# Mutational analysis of an antibody Fv against Smc

The target is the bacterial chromosome partition protein Smc, with the sequence: MNDTRRKAIAAHLEALSELRSRLESFRDELDDLRTEESDAFEAMPESLQASERGQASEEAASKLEDASSELDDAISAIESAESGLEDAQA

The starting Fv, with heavy (HC) and light (LC) chains each numbered sequentially, is: VH: QVQLQESGPGLVKPSETLSLTCTVSGGSIRMYSWSWIRQPPGKGLEWIGYISGSGRTKYNPSLKSRVTISVDTAKNQFSLNLNSVTAADTAVYYCARIDFKRVGPGGVRRLLLVWGQGTPVTVSS VL: DIVMTQSPLSLPVTPGEPASMSCRSSQSFVNSNGRNSVDWYLQKPGQSPQLLIYLASIRSSGVSDRFSGSGSGTNFTLKISRVEAEDVGVYYCMQVRNHRYTFGPGTKVDIK

The two are predicted to dock like this:
């Protein structure tokens, strides 16, 4: 590893960190939407919670959680790549 | 008001599977995510993993090869299986609900707000 | 992987006096937009853990204003302005990152 290649890796680390930060923001927006959905569901009368509308609300919250979890997996993969690049700079 | 109750055998033989169930009362199991946490005697808390209402899981890497968490929406229950147990798996096992709390614009915190009472499990021949 | 440490591990206290304990994370929150802060849990003798403080400084519902949290980055502090007998127990800091939950080893608070 030479200084030219270390400098190139440093630029990639910076870019990966920016991408990870943006993905973290998207995941947090999905968590916010899920929280809004769960708050709305909890505000429904019991009879409405059991209805088709209530079931659709549960499904929506579940889908938002799944999407948030997928973004977490992507974020973890970027963190692993960053760790590998840091090791390569040594 | 949501309540959680752990159940299962208090004694498990080494090399067998520890199986626990958490029964959820007063709330929708599909609306939230659900966690297992354990505490060995005289020791601190260790997170085991969680399951979403749709069945998506994440596990503590130290346990991942032996752990399965599952959900039964019809019974409003979620469960823990821990394979190939040893004396090191002796602990009080807690179930908990993962709550989502808004803390500002675009900010949500994942919290272990509602806990079961815990169930002691001993691994011994 | 995150390593959480707490200091002191044992904290003898006198009722009516202030108390302070700390938590350190092996990873910084600098790149997380504040989302990977710490939460504090209290486990009273014979009870399940209960949430005390979240996002380093926000008290959970019903928690006395005698409790305050502070800190950022890798260092966090929990303070009790005036200790009461019911404050006895083990205080855990906890960090959630990428849906993984990591507890510190705990600070055991006991009456002197």
């Amino acid at each position: 590893m030479n200084d030219t290649r270390r400098k190139a890796i440093a630029a990639h680390l910076e870019a990966l960190s920016e991408l990870r930060s943006r993905l973290e923001s998207f995941r947090d927006e999905l968590d916010d939407l899920r929280t809004e959905e769960s708050d709305a569901f909890e505000a429904m009368p019991e009879s409405l919670q059991a209805s088709e509308r209530g079931q659709a609300s549960e499904e929506a919250a579940s889908k938002l959680e799944d999407a948030s979890s997928e973004l977490d997996d992507a974020i973890s993969a970027i963190e692993s790549a960053e760790s590998g690049l840091e090791d390569a700079q040594a | 008001q949501v309540q959680l109750q752990e159940s299962g055998p208090g004694l498990v033989k080494p090399s067998e599977t520890l199986s626990l169930t958490c029964t959820v009362s007063g709330g929708s199991i599909r609306m939230y995510s659900w966690s297992w946490i354990r505490q060995p005697p005289g020791k601190g808390l260790e997170w085991i993993g969680y399951i979403s209402g749709s069945g998506r899981t994440k596990y503590n890497p130290s346990l991942k090869s032996r752990v399965t968490i599952s959900v039964d929406t019809a019974k409003n229950q979620f469960s823990l299986n821990l394979n190939s147990v040893t004396a090191a798996d002796t602990a009080v096992y807690y179930c908990a609900r993962i709550d989502f709390k808004r803390v500002g614009p675009g900010g949500v915190r994942r919290l272990l707000l509602v806990w079961g009472q815990g169930t002691p499990v001993t691994v011994s021949s | 992987d995150i390593v959480m440490t707490q200091s002191p591990l044992s904290l003898p206290v006198t009722p009516g006096e202030p108390a302070s304990m700390s938590c350190r994370s092996s990873q910084s929150f600098v790149n997380s937009n504040g989302r990977n802060s710490v939460d504090w849990y209290l486990q009273k003798p014979g009870q399940s853990p209960q949430l005390l403080i979240y996002l380093a400084s926000i008290r959970s519902s019903g928690v006395s204003d005698r409790f305050s949290g502070s800190g950022s980055g890798t260092n966090f502090t929990l303070k009790i302005s005036r200790v009461e007998a019911e404050d006895v127990g083990v205080y855990y800091c906890m960090q959630v990152r990428n849906h993984r939950y990591t507890f510190g080893p705990g600070t055991k608070v006991d009456i002197k």

All structures and outcomes described here are computed, and none has been measured.

## The heavy-chain contact surface

The first variant is HC S28Y + M31W + S52N + F100R. Originally, HC S28 touches target F41 and E58, HC M31 lies among target R34, S38, F41, E58 and A61, HC S52 grazes target E65 and D66, and HC F100 meets target R34 and E65. Predicted binding is steady, so the starting design remains the baseline, the best design so far. The pose shifts: HC W31 keeps the methionine's neighbours, while HC Y28, N52 and R100 reach target Q49, S69 and D31/D72, respectively. Losses elsewhere may offset these gains.

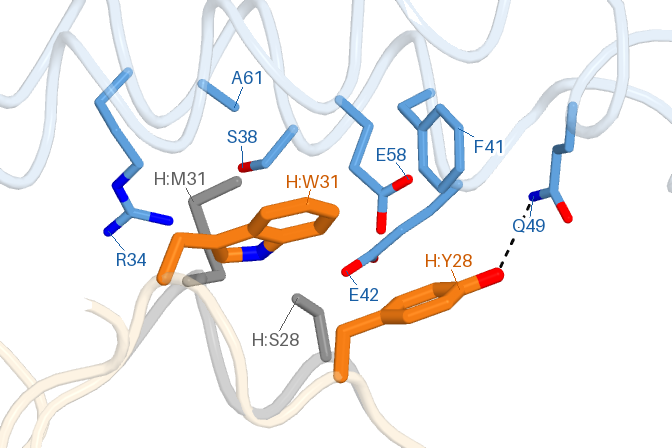
HC M31W and S28Y near target S38, F41 and E58, with the old binder laid onto the new pose (old side chains gray, new orange, target residues blue). Each close-up shows one of several predicted models, with close polar atoms joined by dashes; the text counts only contacts that most of the models share.

HC S52T alone alters the serine at the edge of target E65 and D66. The variant is probably indistinguishable from the baseline in the model and is set aside. The threonine rests against E65 and hydrogen-bonds to D66, apparently to little effect.

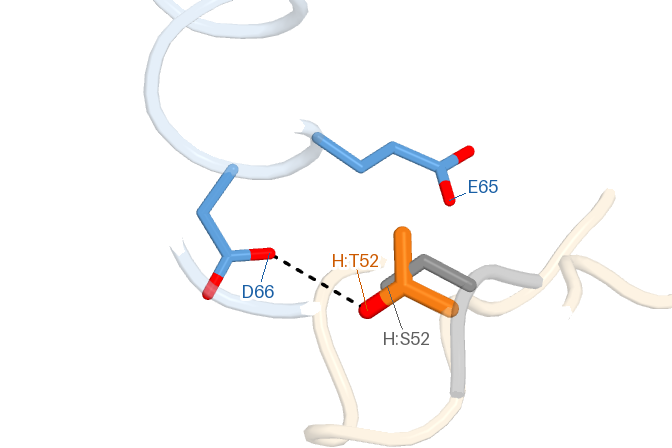
HC S52T beside target E65 and D66.

HC R56S removes an arginine that contacts target D66 and S69 and forms salt bridges with target E70 and D73. The modelled complex seems just as tightly bound, and the baseline stands. Serine makes only a hydrogen bond to D66. Exposed salt bridges compete with water, which may explain why these appear dispensable.

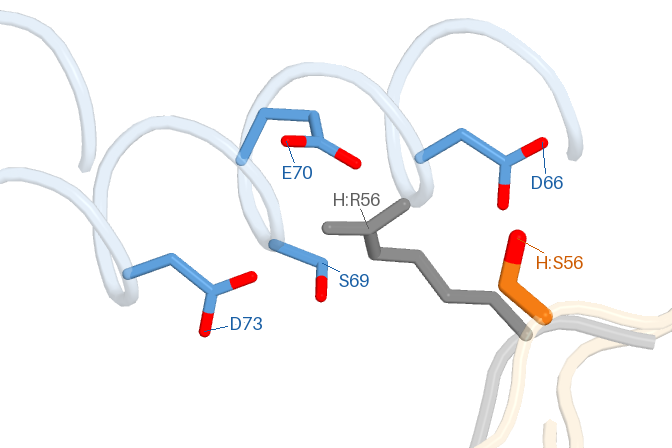
HC R56S with target D66, S69, E70 and D73.

HC M31Y + LC N31D changes the methionine lying against target F41 and A61, and an asparagine skirting target R20 and E24. Predicted binding worsens greatly, and the pair is dropped. No reliable pose emerges, so the contacts cannot implicate either mutation.

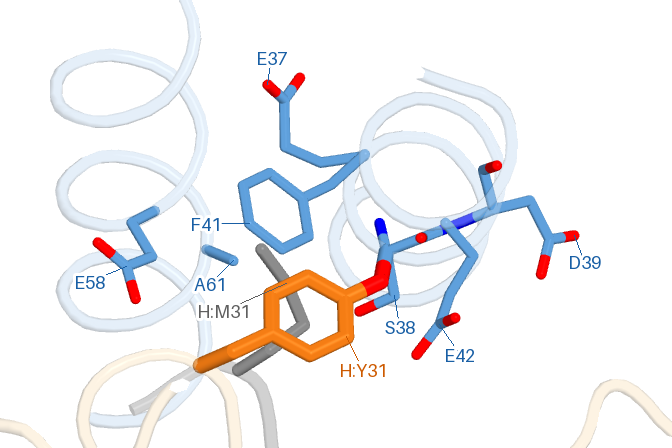
HC M31Y near target S38, F41, E58 and A61.

## CDR-L3 and CDR-H3

LC R97H replaces an arginine paired with target E79. Its computed affinity is probably level with the baseline, which is retained. Histidine still hydrogen-bonds to E79, suggesting that a full positive charge is unnecessary here.

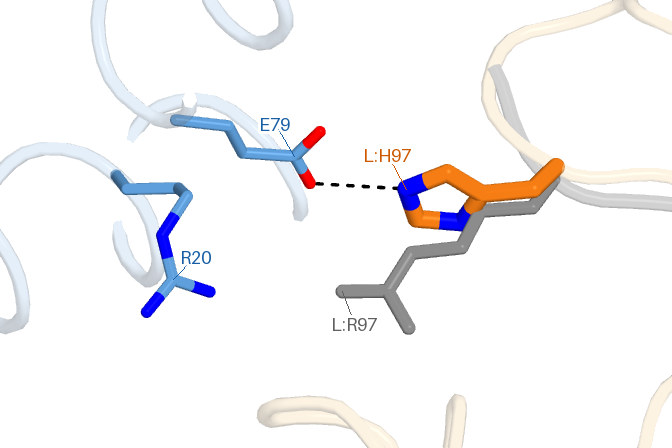
LC R97H with target R20 and E79.

LC N98H changes the adjacent asparagine, which hydrogen-bonds to target E79. The modelled complex seems more tightly bound, and this becomes the baseline. The histidine bonds to both target D72 and E79 and lies against target I75 and S76, although LC H99 loses its own bond to D72. The ring plausibly suits this site because it spans two carboxylates while covering the surface between them.

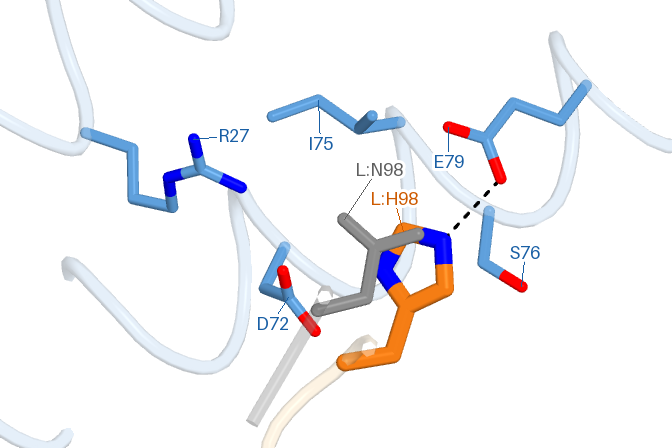
LC N98H among target D72, I75, S76 and E79.

HC F100L + LC N33K alters a phenylalanine touching target R34, T35 and E65, and an asparagine with no persistent partner. Predicted binding improves, and both mutations are carried forward. The leucine retains only R34, the lysine brushes target D28, and HC R102 gains a hydrogen bond to the backbone of target D32. An easier fit or added positive charge near an acidic surface could be responsible, but the two mutations cannot be separated.

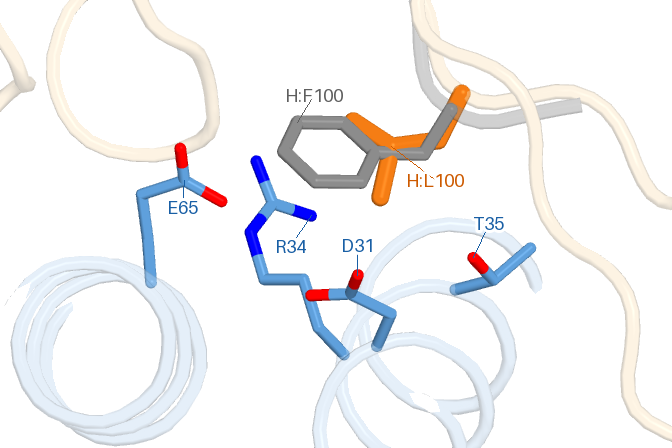
HC F100L near target D31, R34, T35 and E65.

## CDR-H1 and the surrounding loops

HC S28D + Y32H changes the serine touching target F41 and E58 and the tyrosine hydrogen-bonded to target E42. The variant is predicted to be far looser than the baseline and is discarded. Its placement is uncertain. An aspartate beside E58 could be repelled, although this pairing does not isolate that effect.

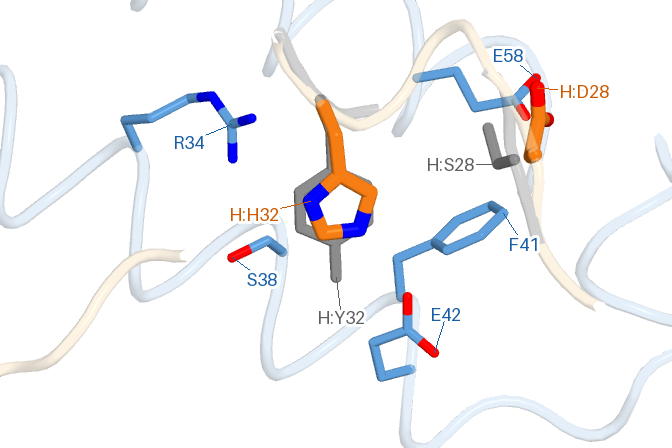
HC S28D and Y32H near target F41, E42 and E58, with the variant laid onto the earlier pose.

HC M31F alone replaces the methionine that lies among target S38, F41, E58 and A61 and bonds through its backbone to target R34. The modelled complex seems much more loosely bound, so methionine stays. No dependable pose is found. Methionine's flexibility may help it fit between the target helices, but size alone is no explanation, since tryptophan was tolerated alongside other mutations in a shifted pose.

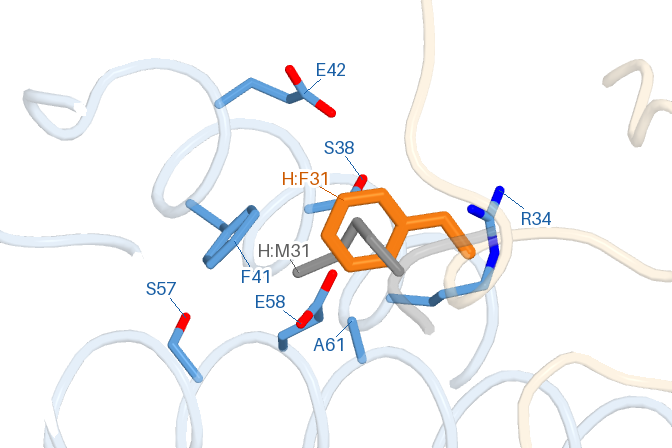
HC M31F among target R34, S38, F41, E58 and A61.

HC Y32F removes the hydroxyl from the tyrosine bonded to target E42. Predicted binding holds steady, and the baseline is unchanged. The ring still rests against E42, which gains a salt bridge from HC R97. The original hydrogen bond therefore appears replaceable.

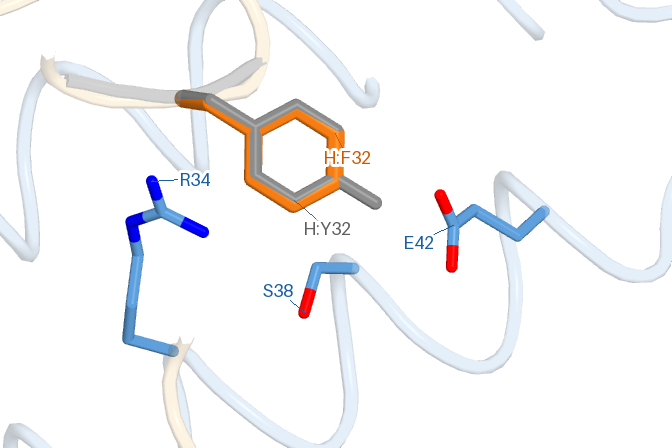
HC Y32F with target R34, S38 and E42.

HC M31F + S54T combines the same methionine substitution with a change to the serine that hydrogen-bonds to target S62 and D66. The prediction is far looser than the baseline, and neither is kept. Again the Fv cannot be placed reliably. HC M31F does this by itself, so the threonine's effect remains unknown.

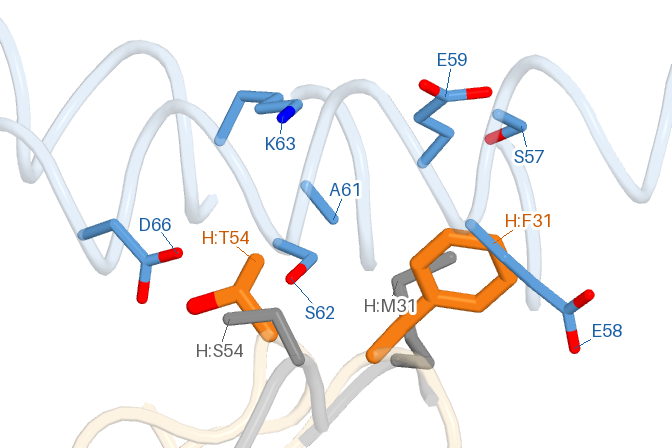
HC M31F and S54T near target E58, A61, S62 and D66, with the variant laid onto the earlier pose.

HC R30K exchanges an arginine resting against target E58 for lysine. The modelled complex seems just as tightly bound, and arginine is retained. Lysine touches E58 and forms a salt bridge with target E59, so either long, basic side chain seems to suit this acidic patch.

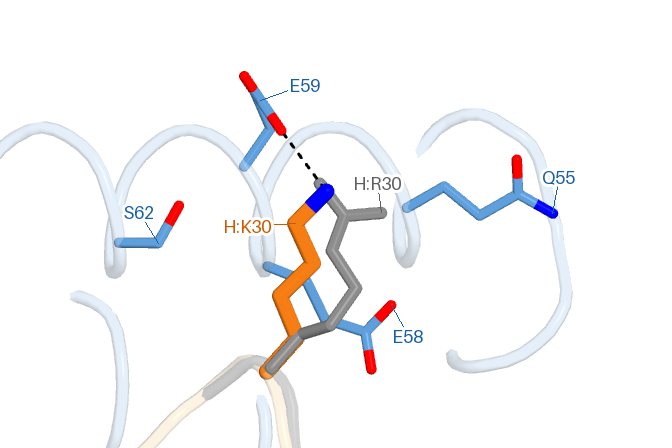
HC R30K beside target E58 and E59.

HC Y32N + G53R + R110E + LC R97H comes next. In the baseline, HC Y32 bonds to target E42, HC G53 grazes target S62, HC R110 bridges target D31 and E65, and LC R97 pairs with target E79. Predicted binding worsens sharply, and the set is dropped. No credible pose results. Placing glutamate between two target carboxylates is a likely cause, though crowding at the former glycine could also contribute.

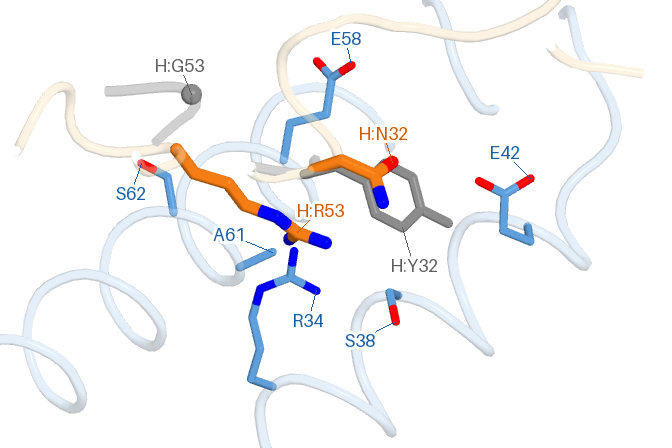
HC G53R and Y32N near target E42, E58 and S62, with the variant laid onto the earlier pose.

## The light-chain loops and the centre of the interface

LC N31D, now alone, changes an asparagine in marginal contact with target E24, R27 and D28. It is probably tighter than the baseline in the model and is adopted. The contacts do not explain this: the aspartate sits near the like-charged D28, and HC S54 loses its bond to target S62. The result does suggest that HC M31Y caused the earlier loss, although the baseline has since changed.

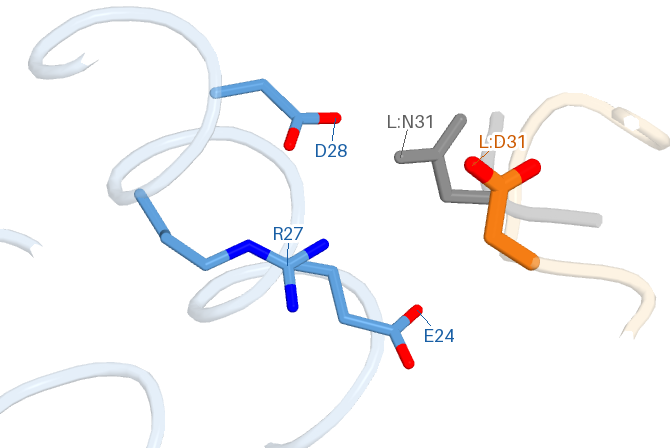
LC N31D with target E24, R27 and D28.

HC Y50F + R102T + R110M + LC S32R spans three loops. HC Y50 skims target E65 and S69, HC R102 contacts target D32 and T35, HC R110 bridges target D31 and E65, and LC S32 meets target S21 and E24. The modelled complex seems far more loosely bound, and the baseline stands. The pose is unresolved. Removing two arginines from an acidic interface is a plausible cause, but no single mutation can be blamed.

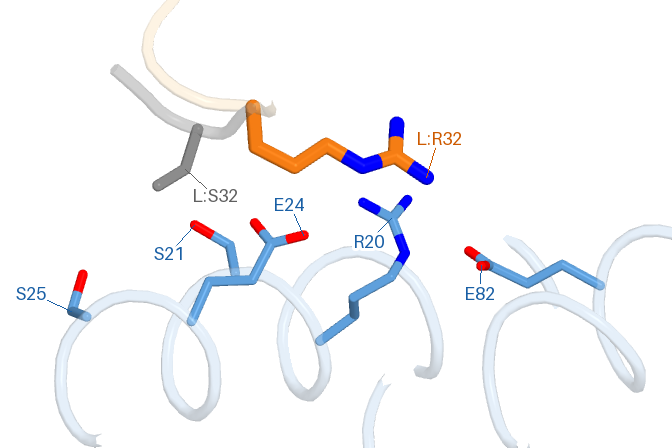
LC S32R near target R20, S21 and E24, with the variant laid onto the earlier pose.

HC Y32H + S52A + LC R97K + H99R involves both chains. HC Y32 bonds to target E42, HC S52 lightly touches target E65 and D66, LC R97 pairs with target E79, and LC H99 rests on target S69 and D72. Predicted binding improves, and all four enter the baseline. LC R99 forms salt bridges with target D31, E65 and D72 and a hydrogen bond to target S68, while the other new residues make only glancing contact. The arginine's reach into this acidic cluster is the likeliest explanation, though it is not tested alone. Tolerance of HC H32 here also points to HC S28D as the earlier liability.

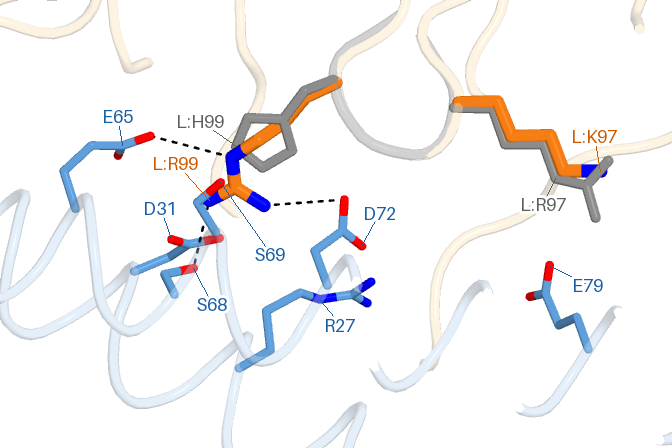
LC H99R and R97K with target D31, E65, S68, D72 and E79.

HC V108F + LC F29L changes a valine lying against target D31 and a phenylalanine with no lasting target contact. The variant is predicted to be far looser and is not kept. HC F108 lies at a different site, against target S76, A77 and S80, and LC R99 approaches the like-charged target R27. The larger ring may disrupt the original arrangement, although the leucine could instead act by reshaping CDR-L1.

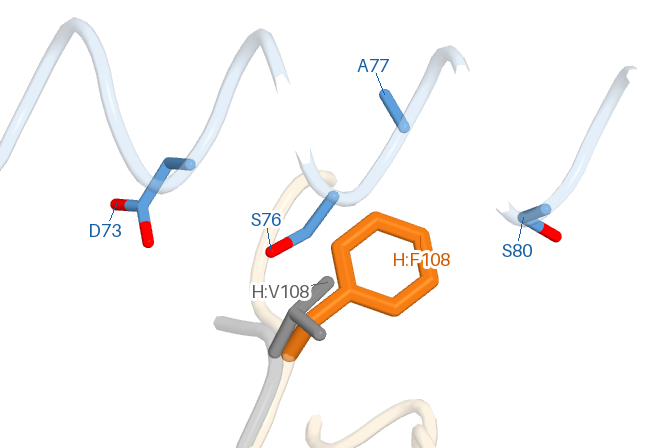
HC V108F near target S76, A77 and S80, with the old binder laid onto the new pose.

HC R110L removes the arginine bridging target D31 and E65. The modelled complex seems much more loosely bound, so arginine stays. Leucine finds no stable partner, and HC G106 loses its backbone bond to target D32. Together with the variants carrying glutamate or methionine here, this suggests that the acidic cluster needs a positive charge at this position.

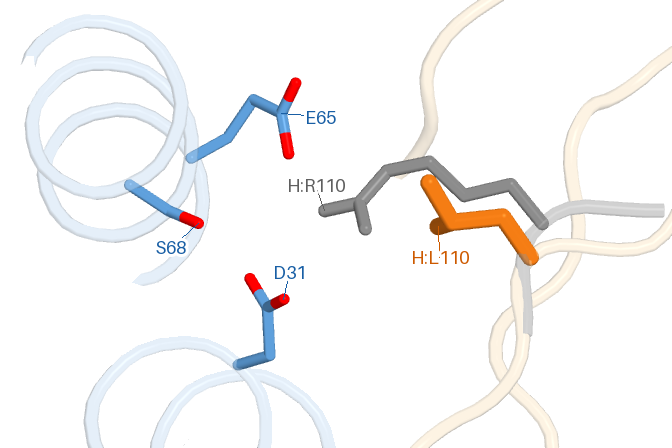
HC R110L with target D31, E65 and S68.

## Requirements of the Smc surface

The best design carries HC Y32H + S52A + F100L and LC N31D + N33K + R97K + N98H + H99R. It has a confidently modelled interface and is predicted to bind far better than the starting Fv.

Its sequence is: VH: QVQLQESGPGLVKPSETLSLTCTVSGGSIRMHSWSWIRQPPGKGLEWIGYIAGSGRTKYNPSLKSRVTISVDTAKNQFSLNLNSVTAADTAVYYCARIDLKRVGPGGVRRLLLVWGQGTPVTVSS VL: DIVMTQSPLSLPVTPGEPASMSCRSSQSFVDSKGRNSVDWYLQKPGQSPQLLIYLASIRSSGVSDRFSGSGSGTNFTLKISRVEAEDVGVYYCMQVKHRRYTFGPGTKVDIK

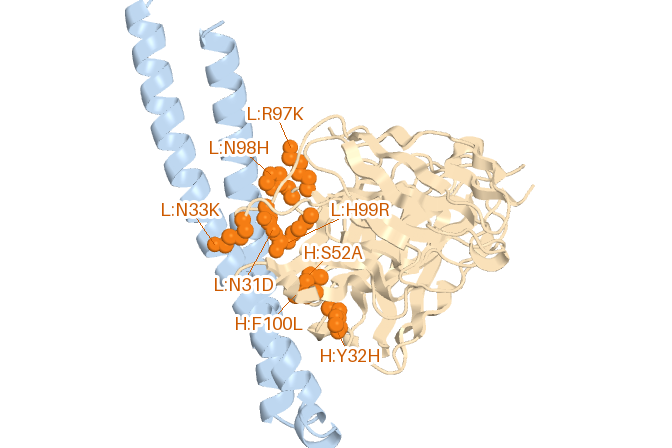
The final complex, with the target pale blue, the binder pale orange and side chains differing from the start as orange spheres.

The predictions favor long, basic side chains directed into the cluster of target D31, E65 and D72: arginine at HC 110 and probably at LC 99. They also favor histidine at LC 98, spanning target D72 and E79 over I75, and methionine at HC 31, against target F41 and A61. HC 30, 32, 52 and 56 and LC 97 tolerate change, so an interface contact is not necessarily an important one. Aspartate is favored over asparagine at LC 31 for reasons the contacts leave unclear.

The predictions argue against losing the positive charge at HC 110 or placing phenylalanine at HC 31. With less certainty, because they appear only in combinations, they also disfavor tyrosine at HC 31, aspartate at HC 28 and a bulky ring at HC 108.